# A strand-pairing minibinder for a SoxZ domain

A phenylalanine, set in a β-strand between a glutamine and an aspartate, lies at the heart of this binding site. The target is a sulphur oxidation protein SoxZ domain-containing protein from unclassified Nitrospirota, and the binder has 63 residues. Nothing here was measured: structures and binding effects are all computational predictions.

Target sequence: MAQVTAPTIILKSGYKKGNNVEVRVKVKYNSTTGLKFVDGKFLPADKPADYISKVEIFYGKELVSQFDLTAATSPNPLFRFRLTLDRAEPIKAVVTNNGGQKAETAQAVSF

Starting binder: RVRVDVRSDGRPVEVDVRVDGDWVTVTFRVDGARFRHRFPRHVPETDVVVRLRDGSFRVRVRN

The two are predicted to dock like this:
Amino acid sequence: MAQVTAPTIILKSGYKKGNNVEVRVKVKYNSTTGLKFVDGKFLPADKPADYISKVEIFYGKELVSQFDLTAATSPNPLFRFRLTLDRAEPIKAVVTNNGGQKAETAQAVSF
Amino acid sequence: RVRVDVRSDGRPVEVDVRVDGDWVTVTFRVDGARFRHRFPRHVPETDVVVRLRDGSFRVRVRN
């Protein structure tokens, strides 16, 4: 039931065409594991698991990275990667929760 | 050749790397949880930081 919000793309300015640059994608999601800890054991909680299950990164139309996650991921995962920026096409990040809801953000790339 | 560096807070991390055509898939397990990261072979480097409830680990892959 949590609302999926758009991720944040961080790309420092000053890059040149053909540079290999660091890209960060930050995700905030009020996740729940669906578990409770009782007497040293994890048991099902009243709330079901609710978490970001997939993060996809596109450069233009090309999928350049995908992360498959589990309920064990903390609420605020951070993804960092390097990408050669050799064309004026956007970087797009798409997050999907385990219920199939999606949100996305795009960052323009220009020279 | 793909290189993988794993850093954790002392937890065992199992890592498997497979190359399938133009894709690299890295599967890793921490505390029984499985994570998978895939990227095209032409991407020179990826880095994943996963924050668990009581720690974090980092997997760095260079192609």

That phenylalanine is the target's Phe67. The binder's strand 4 pairs with the target strand carrying it, while strand 5 pairs with target Arg80 and Arg82. Each mutant is made from, and compared with, the running best, initially the starting binder.

## The two strands and their loops

In this model, A33I with R53K appears to leave the binder no better or worse at binding the target. On strand 4, isoleucine rests against target Ala72, which alanine only grazed, while loop residue 53 loses its contact with target Thr33. The effects may cancel, or both may be small. The starting binder stays.

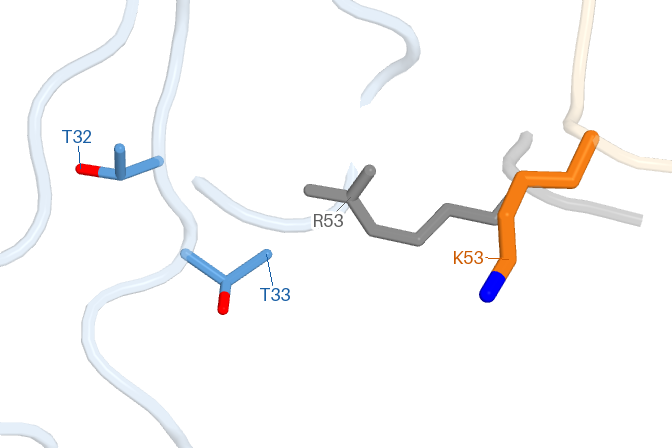
R53K near target Thr32 and Thr33, with the old side chain gray, the new one orange and target residues blue. These views use one predicted model apiece and draw its polar contacts as dashes; the text counts only contacts that most of the models share.

The predicted outcome of A33L with P40T is a gain in binding. Leu33 also reaches target Ala72. Farther along strand 4, Thr40 keeps proline's contact with target Val64 and adds a backbone hydrogen bond to it. Proline has no amide hydrogen to donate, so replacing it plausibly extends the strand pairing, though neither mutation is tested alone. Both are carried forward.

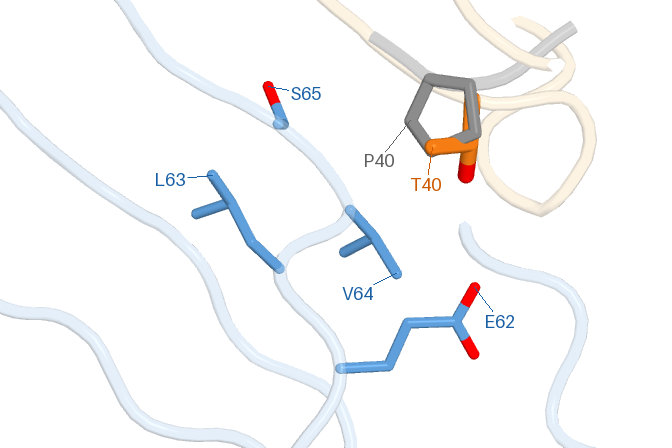
P40T beside target Glu62, Leu63, Val64 and Ser65.

It seems that E45G with R53W, placed in the running best, is unfavorable to predicted binding. Tryptophan gives up arginine's hydrogen bond to target Thr33 but spreads across Thr33, Leu35, Phe42 and Ala72. On strand 5, Gly45 keeps the backbone bond to target Arg82 without glutamate's side-chain contact. Glycine's flexibility may loosen the strand, or tryptophan may be too bulky. The pair is dropped.

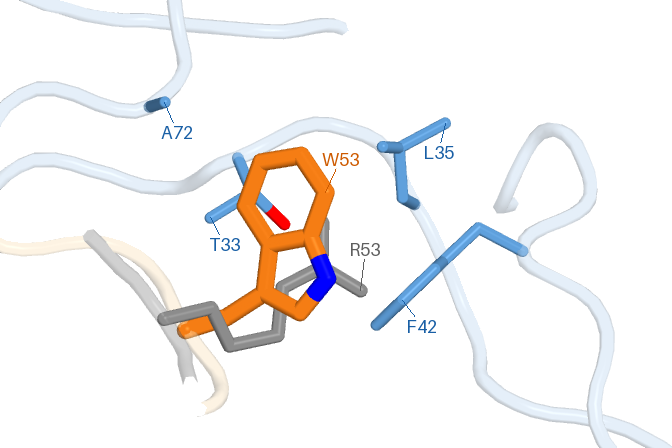
R53W among target Thr33, Leu35, Phe42 and Ala72.

H42R with V50M appears, in the model, to leave the binder better at binding. In the loop after strand 4, Arg42 keeps histidine's contacts with target Val64 and Thr84, lies against Tyr59, and forms salt bridges with Glu62 and Asp86, despite nearby Arg87. On strand 5, Met50 reaches target Leu69, where valine made no lasting contact. Charge pairing and hydrophobic burial could both contribute, and both mutations are kept.

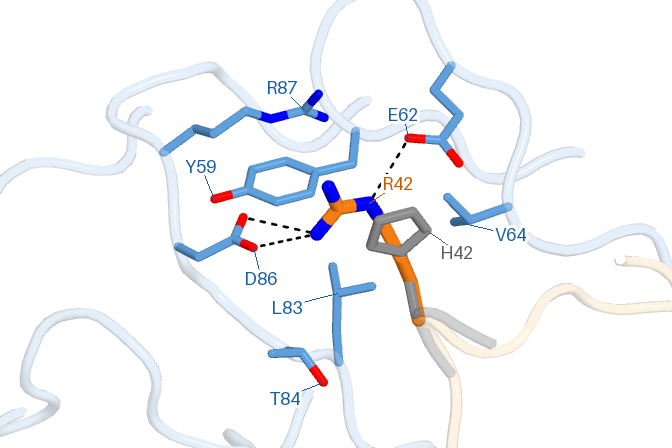
H42R with target Tyr59, Glu62, Val64, Asp86 and Arg87.

The computed outcome of R42E with L52A is a loss of binding. Glu42 forfeits the salt bridges and merely brushes target Thr84, as might be expected of an acid facing acids. On strand 5, Ala52 almost loses the contact leucine made with target Ala72. Either could account for the decline, and neither is kept.

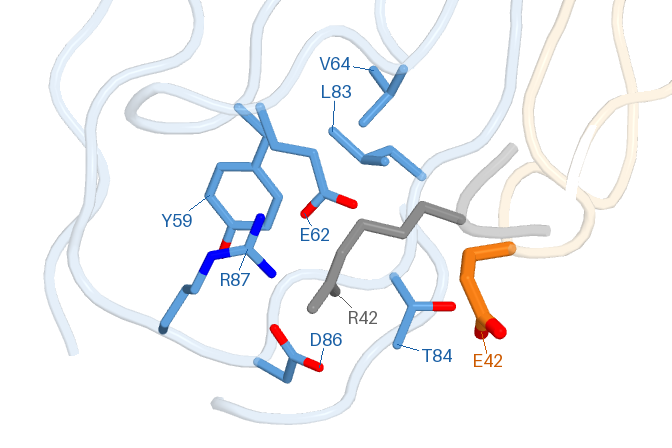
R42E near target Glu62, Thr84 and Asp86.

Together, H37N, V43R and L52M seem strongly unfavorable to predicted binding. Previously, His37 on strand 4 met target Ser65 and Phe67, loop residue Val43 lay against Val64 and Phe81, and Leu52 touched Ala72. The mutant cannot be placed reliably, so its contacts are unknown. A charge introduced against nonpolar residues is one possible cause. All are discarded.

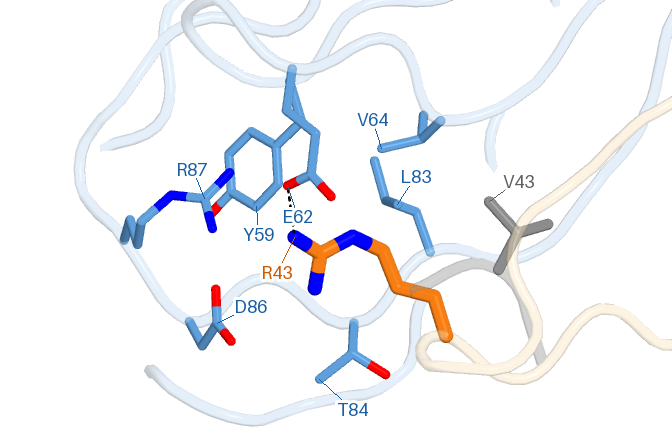
V43R with target Val64, Leu83 and Thr84.

In this model, R53L appears to leave the binder far better at binding. Where arginine lay against target Thr33, leucine nestles against Phe42 and Ala72 and makes a backbone hydrogen bond to Ala72. The gain belongs to this lone mutation, and suggests that a moderately sized nonpolar side chain suits the patch while letting the backbone approach. Leu53 joins the running best.

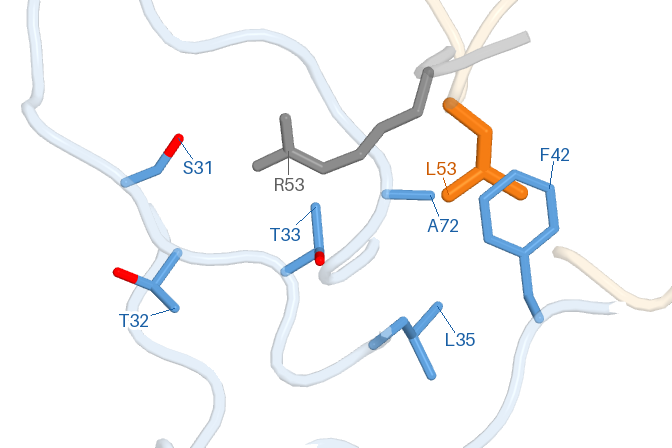
R53L among target Thr33, Leu35, Phe42 and Ala72.

## The face around target Phe67 and Leu69

The outcome of F35W with H37L, both on strand 4, is a predicted loss of binding. Phe35 contacted target Phe67 and Leu69, whereas tryptophan retains only Leu69. Leu37 meets Phe67 much as histidine did. The larger ring may fit less well, although the pair cannot establish this. Neither is retained.

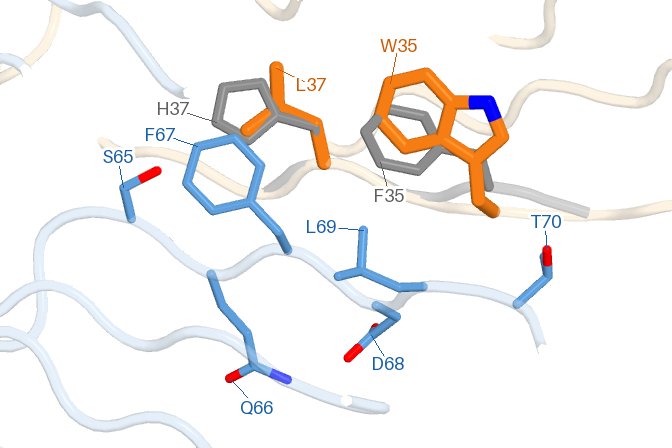
F35W and H37L along target Ser65 to Thr70.

F35W alone also seems unfavorable to modelled binding. Tryptophan leaves target Phe67 and only skims Asp68, Leu69 and Thr70. On strand 5, the binder's Val49 loses a backbone bond to target Leu78, and Met50 loses Thr73 and Pro77. In this background, the larger ring apparently disturbs the neighboring strand too. Phe35 stays.

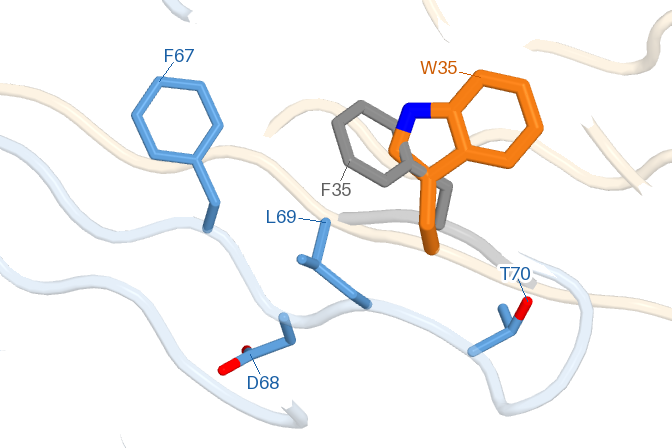
F35W beside target Phe67, Asp68, Leu69 and Thr70.

Combining F35W, R36V and F39M on strand 4 appears to leave the binder better at binding in the model. Trp35 again loses target Phe67 and only skims the surface. Val36 keeps the backbone bond to target Asp68 but gives up arginine's salt bridge, and Met39 touches Ser65 more lightly than phenylalanine did. Elsewhere, the binder's Arg38 and Arg42 gain hydrogen bonds to target Ser65 and Thr84.

The thinner contacts at the mutated positions do not explain the gain. Since F35W alone was unfavorable, one or both companions presumably compensate, perhaps through valine's preference for strands. All three are carried forward.

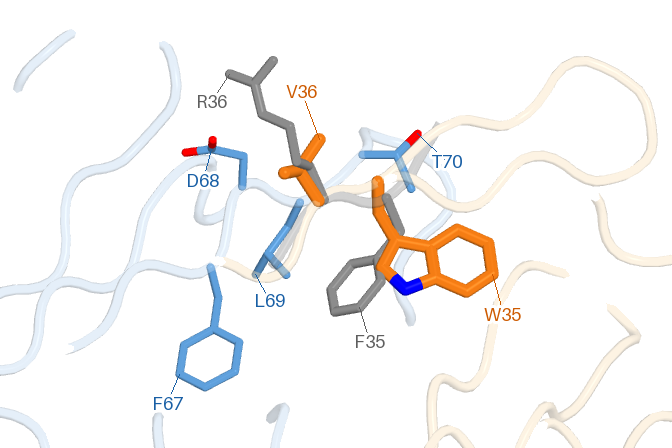
R36V and F35W beside target Phe67 to Thr70.

## The loops and the pairing backbones

The predicted outcome of R42E with P44E, in the loop between strands 4 and 5, is a large loss of binding. Glu42 abandons arginine's contacts with target Tyr59, Val64, Thr84 and Asp86 and sits near the like charge of Glu62. Glu44 replaces proline's packing against target Asn20 and Arg82 with hydrogen bonds to these and Thr84. Repulsion would fit both mutants containing R42E, though losing proline's rigidity may also matter. The pair is dropped.

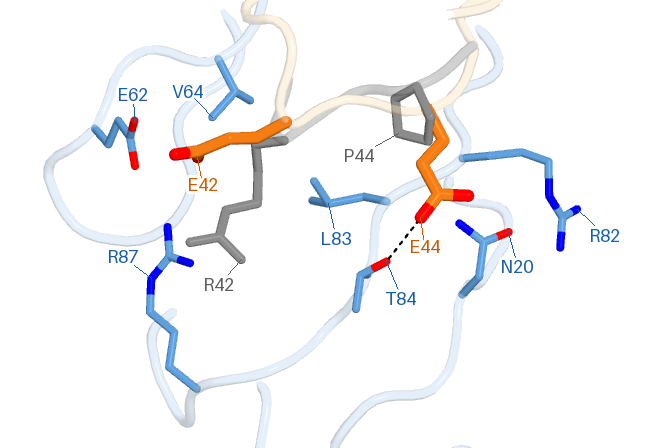
R42E and P44E near target Asn20, Glu62, Arg82 and Thr84.

Placed in the running best, T46F with L53F seems strongly unfavorable to predicted binding. On strand 5, Phe46 meets target Phe67 and Phe81, as threonine did. Phe53 extends to target Lys36 and Phe37 but loses Ala72, backbone bond included, and the binder's Arg51 loses a backbone bond to target Ser74. Either ring may hold the chains apart, and neither is kept.

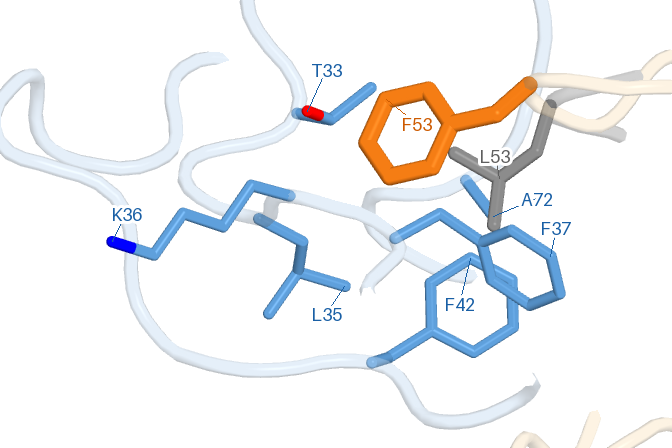
L53F with target Leu35, Lys36, Phe37, Phe42 and Ala72.

In this model, R51A on strand 5 appears to leave the binder worse at binding. Alanine touches target Ser74 and preserves the backbone pairing, but a further hydrogen bond to that serine disappears. The binder's Leu33 and Leu52 also lose target Ala72. Arginine may steady this region indirectly, and it stays.

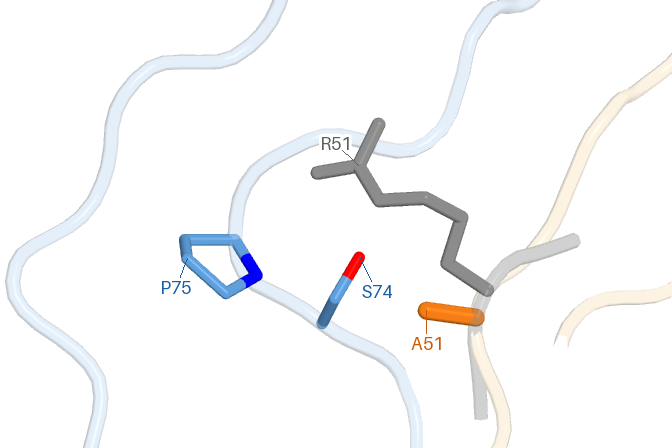
R51A beside target Ser74 and Pro75.

The computed outcome of T40V with E45K is a large loss of binding. The binder settles differently, with Val40 backbone-bonded to target Gln66 instead of Val64, suggesting a slip in strand register. Lys45 still touches target Arg82 but loses the backbone bond. Facing one positive charge with another could contribute, as could losing threonine's hydroxyl. Both are discarded.

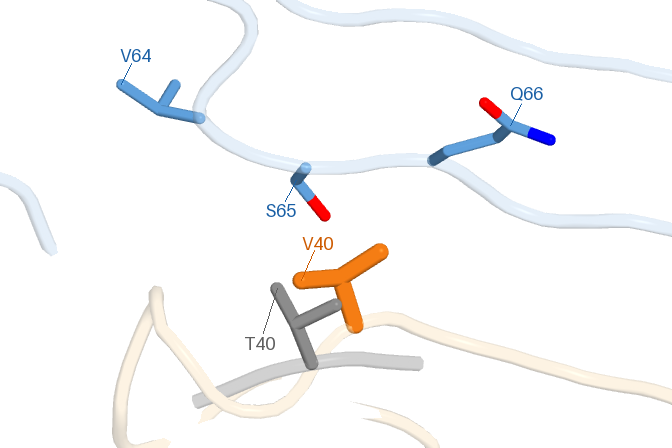
T40V near target Val64, Ser65 and Gln66, with the old binder laid onto the new pose.

M39F with T46V seems strongly unfavorable to predicted binding. Phe39 regains contact with target Ser65, and Val46 keeps threonine's partners, target Phe67 and Phe81. These contacts leave the decline unexplained, although farther away the binder's Leu33 and Leu52 lose target Ala72 and Thr73, respectively. The running best stands.

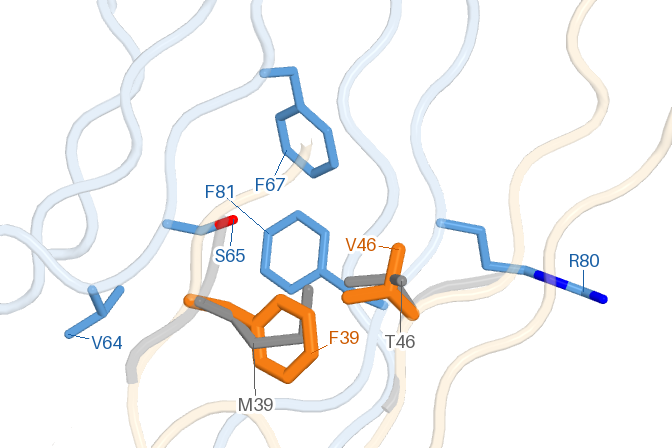
T46V and M39F near target Ser65, Phe67 and Phe81.

In the model, L33I, V48A and D54Y together appear to leave the binder far worse at binding. Ile33 keeps target Ala72 and adds Thr70, Ala48 on strand 5 still touches Phe79, and loop residue Tyr54 meets Phe42 as aspartate did. Shrinking residue 48 may leave a cavity, but the contacts single out no cause. None is kept.

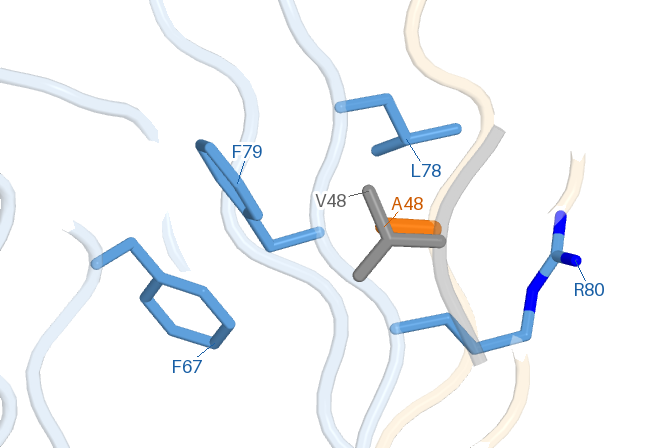
V48A among target Phe67, Leu78, Phe79 and Arg80.

## The whole interface

The overall best is the tenth mutant, which differs from the start by A33L, F35W, R36V, F39M, P40T, H42R, V50M and R53L. It is predicted to bind far better, with a confidently modelled interface.

Final binder: RVRVDVRSDGRPVEVDVRVDGDWVTVTFRVDGLRWVHRMTRRVPETDVVMRLLDGSFRVRVRN

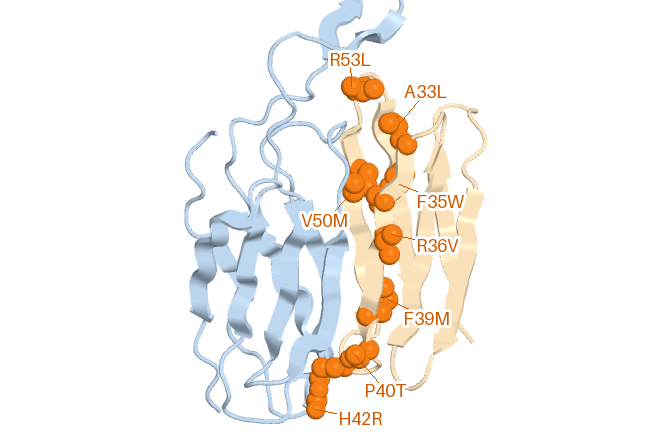
The final complex, with the target pale blue, the binder pale orange and side chains that differ from the start as orange spheres.

The predictions favor backbone pairing along both target strands: binder residues 36, 38 and 40 with target Asp68, Gln66 and Val64, and residues 45 and 47 with Arg82 and Arg80. Between them, the binder's His37, Val43, Thr46 and Val48 cover target Phe67, Phe79 and Phe81.

At one end, they favor leucine at binder position 53 against target Phe42 and Ala72, with Arg51 beside target Ser74; single mutations support both. At the other, they favor Arg42 near target Glu62 and Asp86, and threonine over proline at 40, though this evidence comes from combinations.

The predicted losses, mostly also from combinations, argue against an acid at 42, aromatic rings at 46 or 53, and replacing Glu45 opposite target Arg82. Tryptophan at 35 is favored only in company with Val36 and Met39.